Mutating an antibody Fv against the toxin CcdB

The target was the toxin CcdB from an unclassified member of the Xanthomonadales. All structures and outcomes here come from computer prediction and may not match real binding.

Target sequence: MVIRRFDVYRNPEPRSTRSFPYLLVIQSELLDALPTVVVVPLVRTSMLGGRPAERLNPELIVDGEKVYMLTQQLGAVSIKSLTKYLSNLDAARDVITLALDFLFTGI

Starting Fv: VH: QVQLVQSGAEVKKPGASVKVSCKASGYTGPIPVMHWVRQAPGQGLEWIGEFITKDGETNYNEKFKSKATMTVDTSTNTAYMELSSLRSEDTAVYYCASFGVDIDLSFKSYWGQGTLVTVSS VL: DIQMTQSPSSLSASVGDRVTITCSASSSVSSVYWYQQKPGKAPKLLIYDTDSLQSGVPSRFSGSGSGTDYTFTISSLQPEDIATYYCQQFEYGPLTFGQGTKVEIK

In silico complex, binder last:
Amino acid sequence: MVIRRFDVYRNPEPRSTRSFPYLLVIQSELLDALPTVVVVPLVRTSMLGGRPAERLNPELIVDGEKVYMLTQQLGAVSIKSLTKYLSNLDAARDVITLALDFLFTGI
Amino acid sequence: QVQLVQSGAEVKKPGASVKVSCKASGYTGPIPVMHWVRQAPGQGLEWIGEFITKDGETNYNEKFKSKATMTVDTSTNTAYMELSSLRSEDTAVYYCASFGVDIDLSFKSYWGQGTLVTVSS
Amino acid sequence: DIQMTQSPSSLSASVGDRVTITCSASSSVSSVYWYQQKPGKAPKLLIYDTDSLQSGVPSRFSGSGSGTDYTFTISSLQPEDIATYYCQQFEYGPLTFGQGTKVEIK
């Protein structure tokens, strides 16, 4: 199984699935020897309790559902925990990349 | 401190309408989502619906879809719920609430003080 | 719609007693939320995501469960805990609450 950059997987943590239904892979598939992968949680718009930051937390669409990318909440998960592939958001790569660039460089 | 302050109690006759307001303060910017919940006397809590301020999307409990209309004025950070064609069974305390996950992954829950709407002939 | 059924509907216990309230969902949910409501007041969230304590909530309150069966516990009942408690699912529209459990002191 190859996990690709901008793949979206179902969040494997059952107790928070409503709030954070999806994890967005932001790690390059060229790093496929690593046992972990860096992901960003996607929060369901209806579960949003605070104001998302304009550039840092862009809105994305996963299977017709609106979510927000919580870029500053990125983390590593075991590759083995990512079992439910949903889609790939390469079509939104510019928006995702701008959010990541803003997080790390401020530009 | 985030506070939700609702308009005062209303007494209405059957067939009338009422508009309840809910002003949010202490937010930096618009409320992301506003919920409305009712509680009839001596009864439990019922969710009426939610208004998502970014795009104006509404999701109603089907039970209330023809009864309630939710709006938000983002310039004043004030949510409104209008109840139409009031009947005696619409007598209840109506709450606004803002709850959900903040950008720090913590869960936030804020409730207005409630607005009693009494429908009597 | 997912129905949330609490048990018991009411209970009476002494100060210091362990109090347990159950909440059953009509179909599987990922988590539940627990609220406290005192007479004349708005509900107050105590527990989110099944077992996470809201900020400022005393540690005597706890939650557990999964699937369709969830439990709320007060480890040592205090006089200020007299209230009605509600569970809520926040996963599927319409969002639904349990019918409530009234807790009183003997």

Numbering is sequential along each chain. H: and L: mark the antibody's heavy and light chains, and unprefixed residues belong to the target. The parent is the best design so far.

Initially, CDR-H1 lay along the target from Ser46 to Arg51. In CDR-H3, H:Val101 formed backbone hydrogen bonds with Met47 and Gly49, while H:Leu105 rested on Phe20 and Gln73. The light chain met Arg15, Arg18 and Met47, and H:Asp55 formed a salt bridge with Lys66.

Trial 1. The mutant combining H:Val101 to Met, H:Asp104 to Leu, L:Ser31 to Glu and L:Glu91 to Tyr was predicted to bind less avidly than the parent. It had no reliable pose. The valine had packed on Phe20 and the glutamate on Arg18, whereas the other two were peripheral. Disturbing either contact might have mattered, but the mutations were not separated.

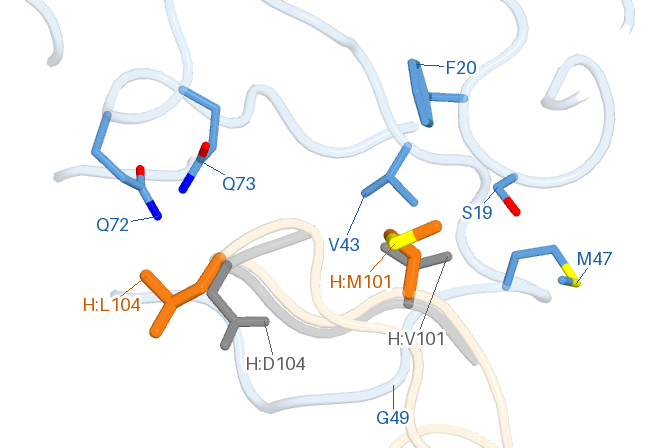
H:Val101 to Met and H:Asp104 to Leu near Phe20, Met47 and Gln73, with old side chains gray, new ones orange and target residues blue. Each close-up shows one of several predicted models, with close polar atoms joined by dashes; the description keeps to bonds found in a majority of the models.

Trial 2. Relative to the parent, H:Leu105 to Ala made the predicted interaction neither stronger nor weaker. Alanine kept the Gln73 contact but lost Phe20, and H:Ile103 lost its backbone hydrogen bond to Gln73. Leucine's bulk therefore seemed dispensable.

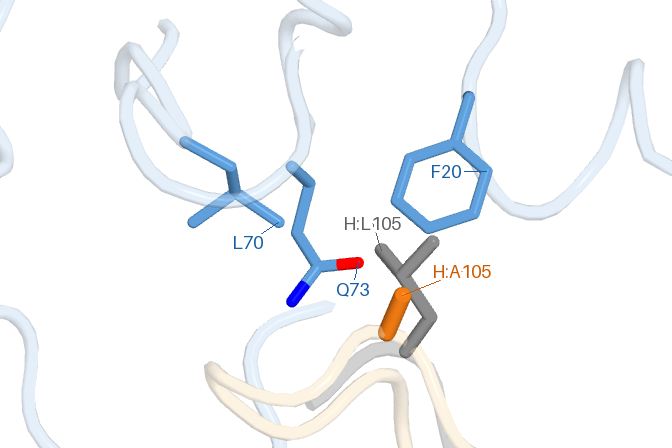
H:Leu105 to Ala beside Phe20, Leu70 and Gln73.

Trial 3. Under H:Thr28 to Arg and H:Pro30 to Val, predicted affinity held steady. The arginine only grazed Arg51, as threonine had, and the valine gave up proline's packing there. Elsewhere, H:Ile52 gained Ser46 and H:Val101 lost Phe20, so gains and losses may have cancelled.

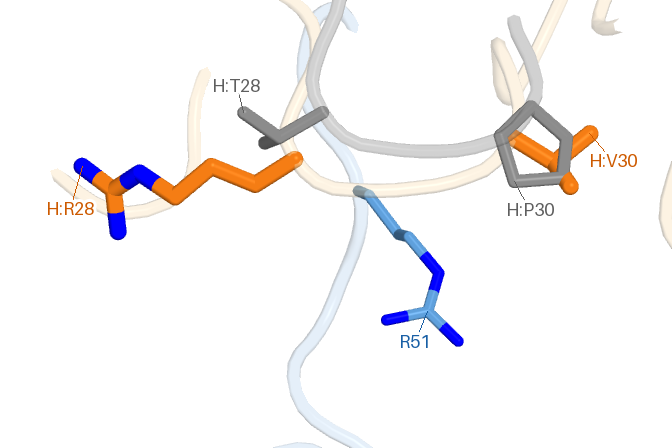
H:Thr28 to Arg and H:Pro30 to Val near Arg51.

Trial 4. What H:Phe99 to Gly, H:Val101 to Leu, H:Phe107 to Val and L:Ser30 to Gly did together was reduce predicted binding. The model found no convincing placement. Only the valine had made substantial contacts, but shrinking both phenylalanines could also have removed support for CDR-H3.

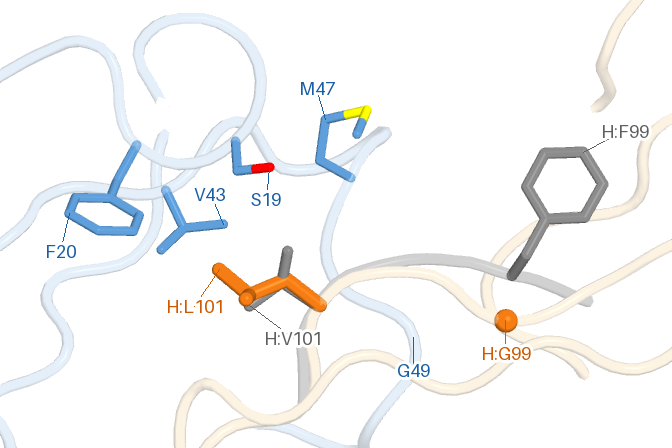
H:Val101 to Leu and H:Phe99 to Gly near Phe20, Met47 and Gly49.

Trial 5. Swapping H:Val33 to Phe left the Fv a weaker predicted binder. Valine had sat against Ser46, and with phenylalanine the pose became uncertain. The space beside this short target helix was probably too tight for a ring.

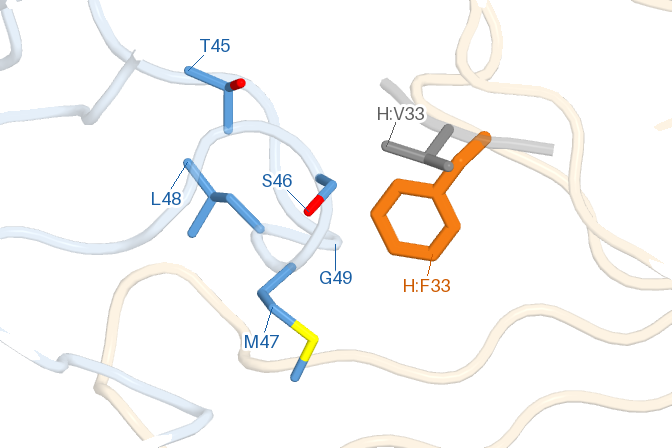
H:Val33 to Phe beside the stretch from Thr45 to Gly49.

Trial 6. Binding was modelled for H:Asp55 to Lys, H:Gly100 to Ser and H:Phe107 to Ile, which together hurt it. No dependable pose emerged. Lysine put a positive charge where aspartate had paired with Lys66, so repulsion was plausible, though the other two positions, both at the edge of Met47, could have contributed.

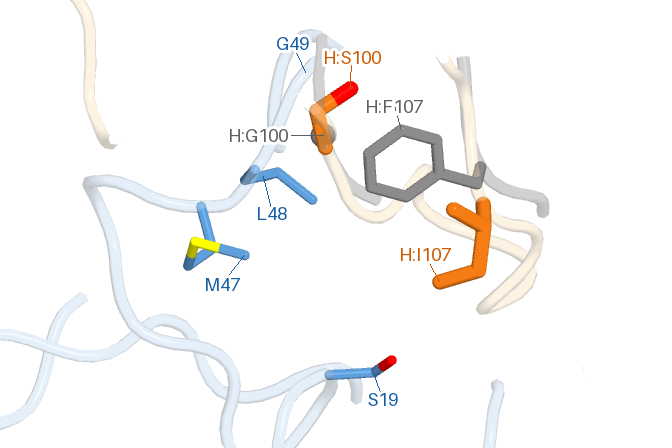
H:Gly100 to Ser and H:Phe107 to Ile near Met47, Leu48 and Gly49.

Trial 7. The mutant carrying H:Gly29 to Trp, H:Ile103 to Leu, L:Asp49 to Tyr and L:Glu91 to Asp was expected to bind more avidly than the parent. Tryptophan covered Gly50, Arg51 and Pro52, where glycine had hardly reached. Leucine added packing on Arg51 and Pro52 and a backbone hydrogen bond to Gln72. Tyrosine lay against Ser16 and Ser19, hydrogen bonding to the latter, while the shorter L:Asp91 largely let go of Arg18. Broader coverage of both target loops probably outweighed that loss, and all four mutations were carried forward.

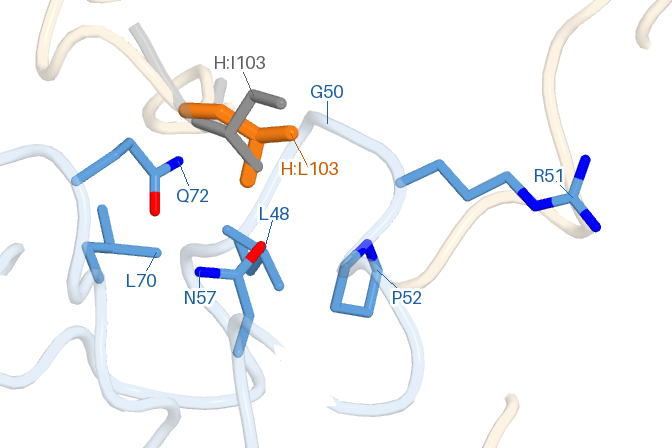
H:Ile103 to Leu among Leu48, Arg51, Pro52 and Gln72.

Trial 8. Relative to the new parent, H:Leu103 to Tyr made the predicted interaction weaker. The backbone hydrogen bond to Gln73 survived, but the one to Gln72 disappeared, along with the packing on Arg51 and Pro52. A branched aliphatic side chain apparently fitted here better than a long, flat ring.

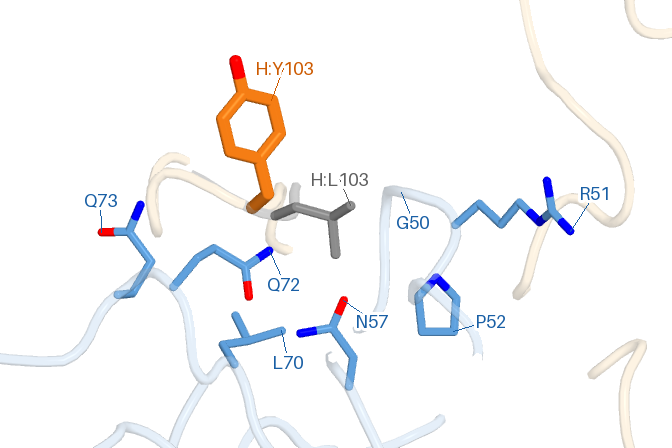
H:Leu103 to Tyr near Arg51, Pro52, Gln72 and Gln73.

Trial 9. Under L:Tyr49 to Ala, predicted affinity fell sharply. The Fv no longer had a well-defined pose. Alanine offered neither tyrosine's packing and hydrogen bonding at Ser16 and Ser19 nor the original aspartate's negative charge near Arg15, which may explain the drop.

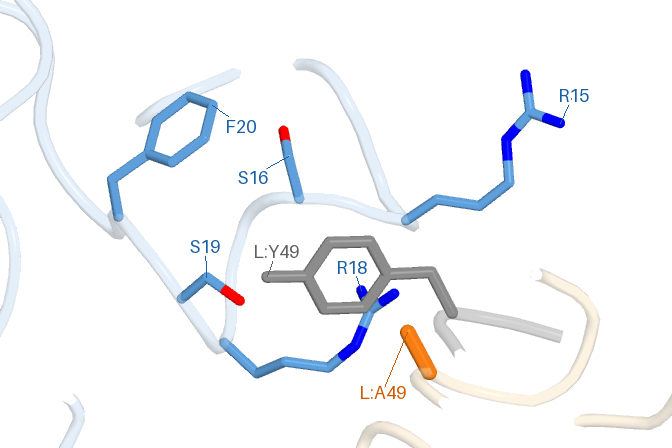
L:Tyr49 to Ala beside Arg15, Ser16 and Ser19.

Trial 10. What H:Trp29 to Tyr, H:Val33 to Ala and L:Tyr49 to Asp did, basically, was leave predicted binding as it was. The smaller ring kept Arg51 and Pro52 but lost Gly50, and alanine drew back from Ser46. Aspartate traded the serine contacts for Arg15, whose opposite charge may have compensated. The parent was retained.

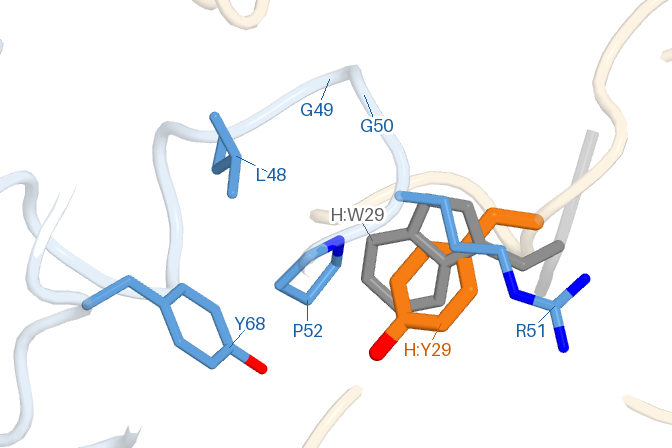
H:Trp29 to Tyr beside Gly50, Arg51 and Pro52.

Trial 11. Swapping L:Gly93 to Leu made the Fv a stronger predicted binder. Glycine had made no consistent contact, and leucine only brushed Arg18, too little to explain the gain directly. Contacts shifted elsewhere: H:Val101 regained Phe20, L:Ser30 moved its hydrogen bond from the backbone of Pro14 to that of Thr17, and the L:Tyr49 backbone bonded to Arg15. Leucine may have helped seat the light chain, and it was kept.

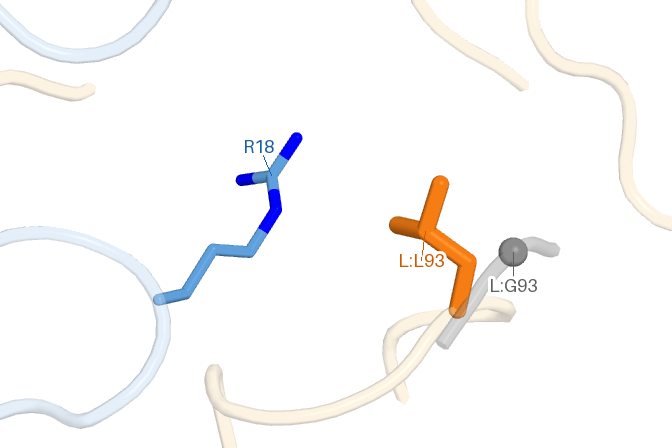
L:Gly93 to Leu next to Arg18.

Trial 12. Binding was modelled for H:Phe99 to Leu and H:Gly100 to Tyr, which together helped it. Position 99 stayed at the fringe of Met47, while the new tyrosine packed on Gly49, where the absence of a side chain lets a ring approach the backbone. H:Pro32 gained Leu48 and L:Ser52 hydrogen bonded to Arg15, although H:Trp29 lost its packing on Arg51 and Pro52. The pair entered the parent, with their separate contributions unknown.

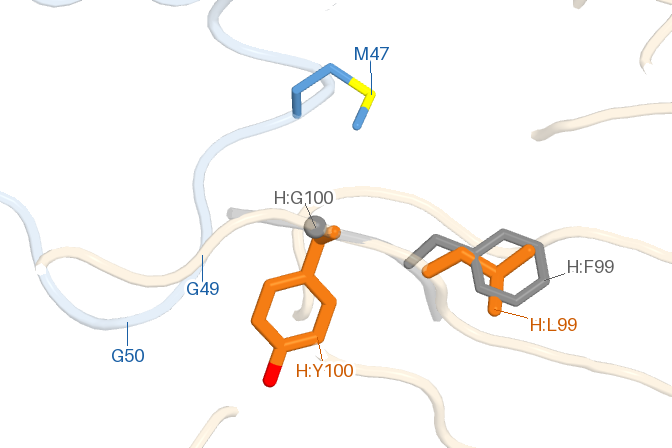
H:Gly100 to Tyr and H:Phe99 to Leu near Met47, Gly49 and Gly50.

Trial 13. The mutant with H:Tyr100 to Gly, H:Leu103 to Tyr and L:Tyr49 to Asp was predicted to bind far less avidly than the parent. Packing on Gly49 vanished, position 103 exchanged Leu48 for Arg51, and aspartate only skimmed the loop where tyrosine had pressed on Arg15 and Ser16. The pose shifted, breaking the H:Glu50 salt bridge to Arg18 and light-chain hydrogen bonds to Arg15 and Thr17. Disturbing both loops at once may have caused the large loss.

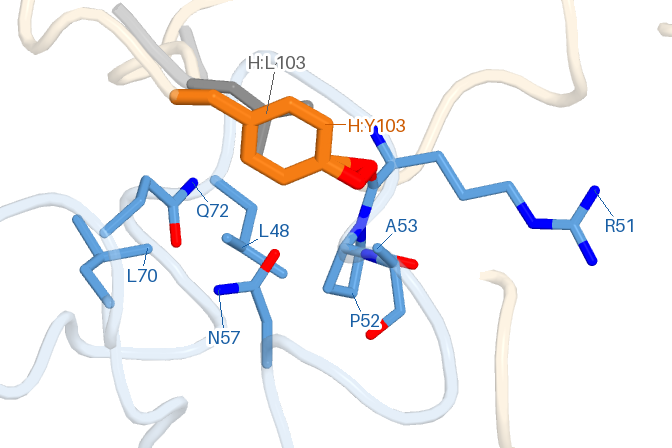
H:Leu103 to Tyr near Leu48, Arg51 and Pro52.

Trial 14. Relative to the parent, H:Leu105 to Ala made the predicted interaction stronger. Unlike in trial 2, alanine kept both Phe20 and Gln73. H:Leu103 regained Arg51 and its backbone hydrogen bond to Gln72, while L:Ser52 lost Arg15. The smaller residue perhaps let the remodelled CDR-H3 settle closer, and it was adopted. A neutral mutation can thus be worth retesting in a new background.

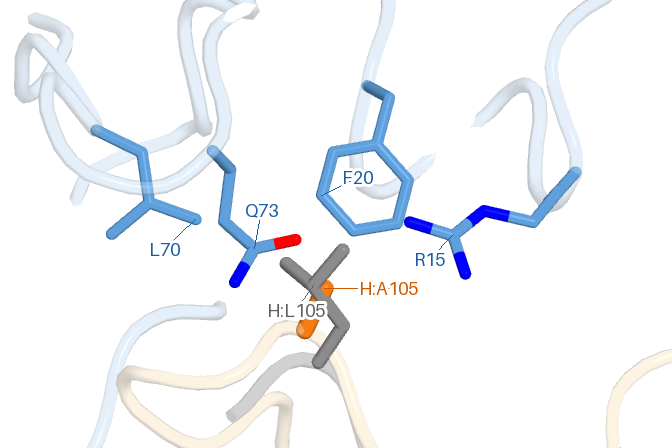
H:Leu105 to Ala near Phe20, Leu70 and Gln73.

Trial 15. Under H:Ile31 to Leu, H:Ser109 to Ala and L:Phe90 to Leu, predicted affinity went up. Neither heavy-chain position touched the target consistently, and L:Leu90 packed on Met47 as phenylalanine had, so direct contacts did not explain the gain. Nearby, H:Val101 gained Leu48, H:Leu103 exchanged Arg51 for Gly50, and L:Leu93 settled onto Arg18. All three mutations were kept.

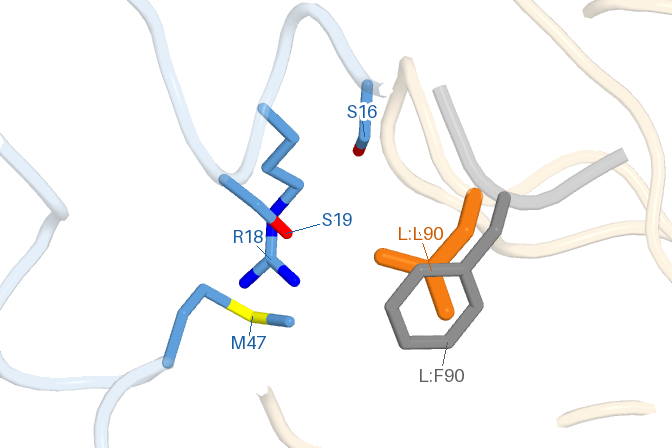
L:Phe90 to Leu near Arg18, Ser19 and Met47.

That last mutant was the best overall, with a confidently modelled interface and far better predicted binding than the start. It carried H:Trp29, H:Leu31, H:Leu99, H:Tyr100, H:Leu103, H:Ala105 and H:Ala109, plus L:Tyr49, L:Leu90, L:Asp91 and L:Leu93.

Final Fv: VH: QVQLVQSGAEVKKPGASVKVSCKASGYTWPLPVMHWVRQAPGQGLEWIGEFITKDGETNYNEKFKSKATMTVDTSTNTAYMELSSLRSEDTAVYYCASLYVDLDASFKAYWGQGTLVTVSS VL: DIQMTQSPSSLSASVGDRVTITCSASSSVSSVYWYQQKPGKAPKLLIYYTDSLQSGVPSRFSGSGSGTDYTFTISSLQPEDIATYYCQQLDYLPLTFGQGTKVEIK

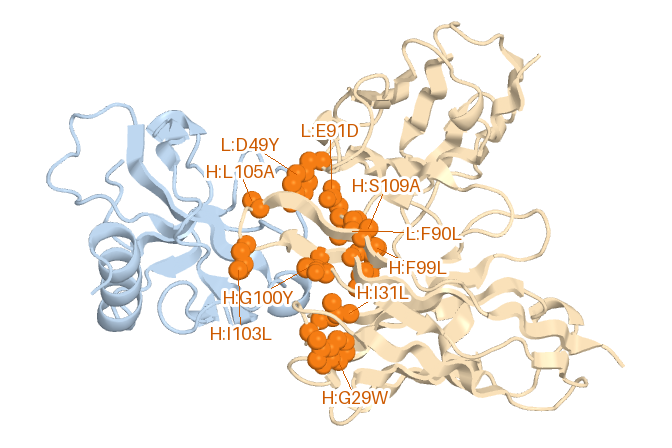
The final complex, with the target pale blue, the Fv pale orange and side chains that differ from the start as orange spheres.

The predictions favored a binder that held two stretches of CcdB together. Along Met47 to Pro52, they favored nonpolar packing and backbone pairing: H:Val101 bonded to Met47 and Gly49, H:Tyr100 lay on Gly49, H:Leu103 spanned Leu48 to Pro52, and L:Leu90 met Met47. Small H:Ala105 fitted against Phe20 and Gln73.

Along Arg15 to Phe20, they favored mixed chemistry: a ring at L:49, with aspartate tolerated in one combination, leucine at L:93, and hydrogen bonding from L:Ser30, L:Ser31 and L:Asp91. Salt bridges joined H:Glu50 to Arg18 and H:Lys54 to Glu59.

The clearest things to avoid, by these predictions, were phenylalanine at H:33, tyrosine at H:103 and alanine at L:49. Both combinations that replaced H:Val101 also fared worse, though neither isolated it.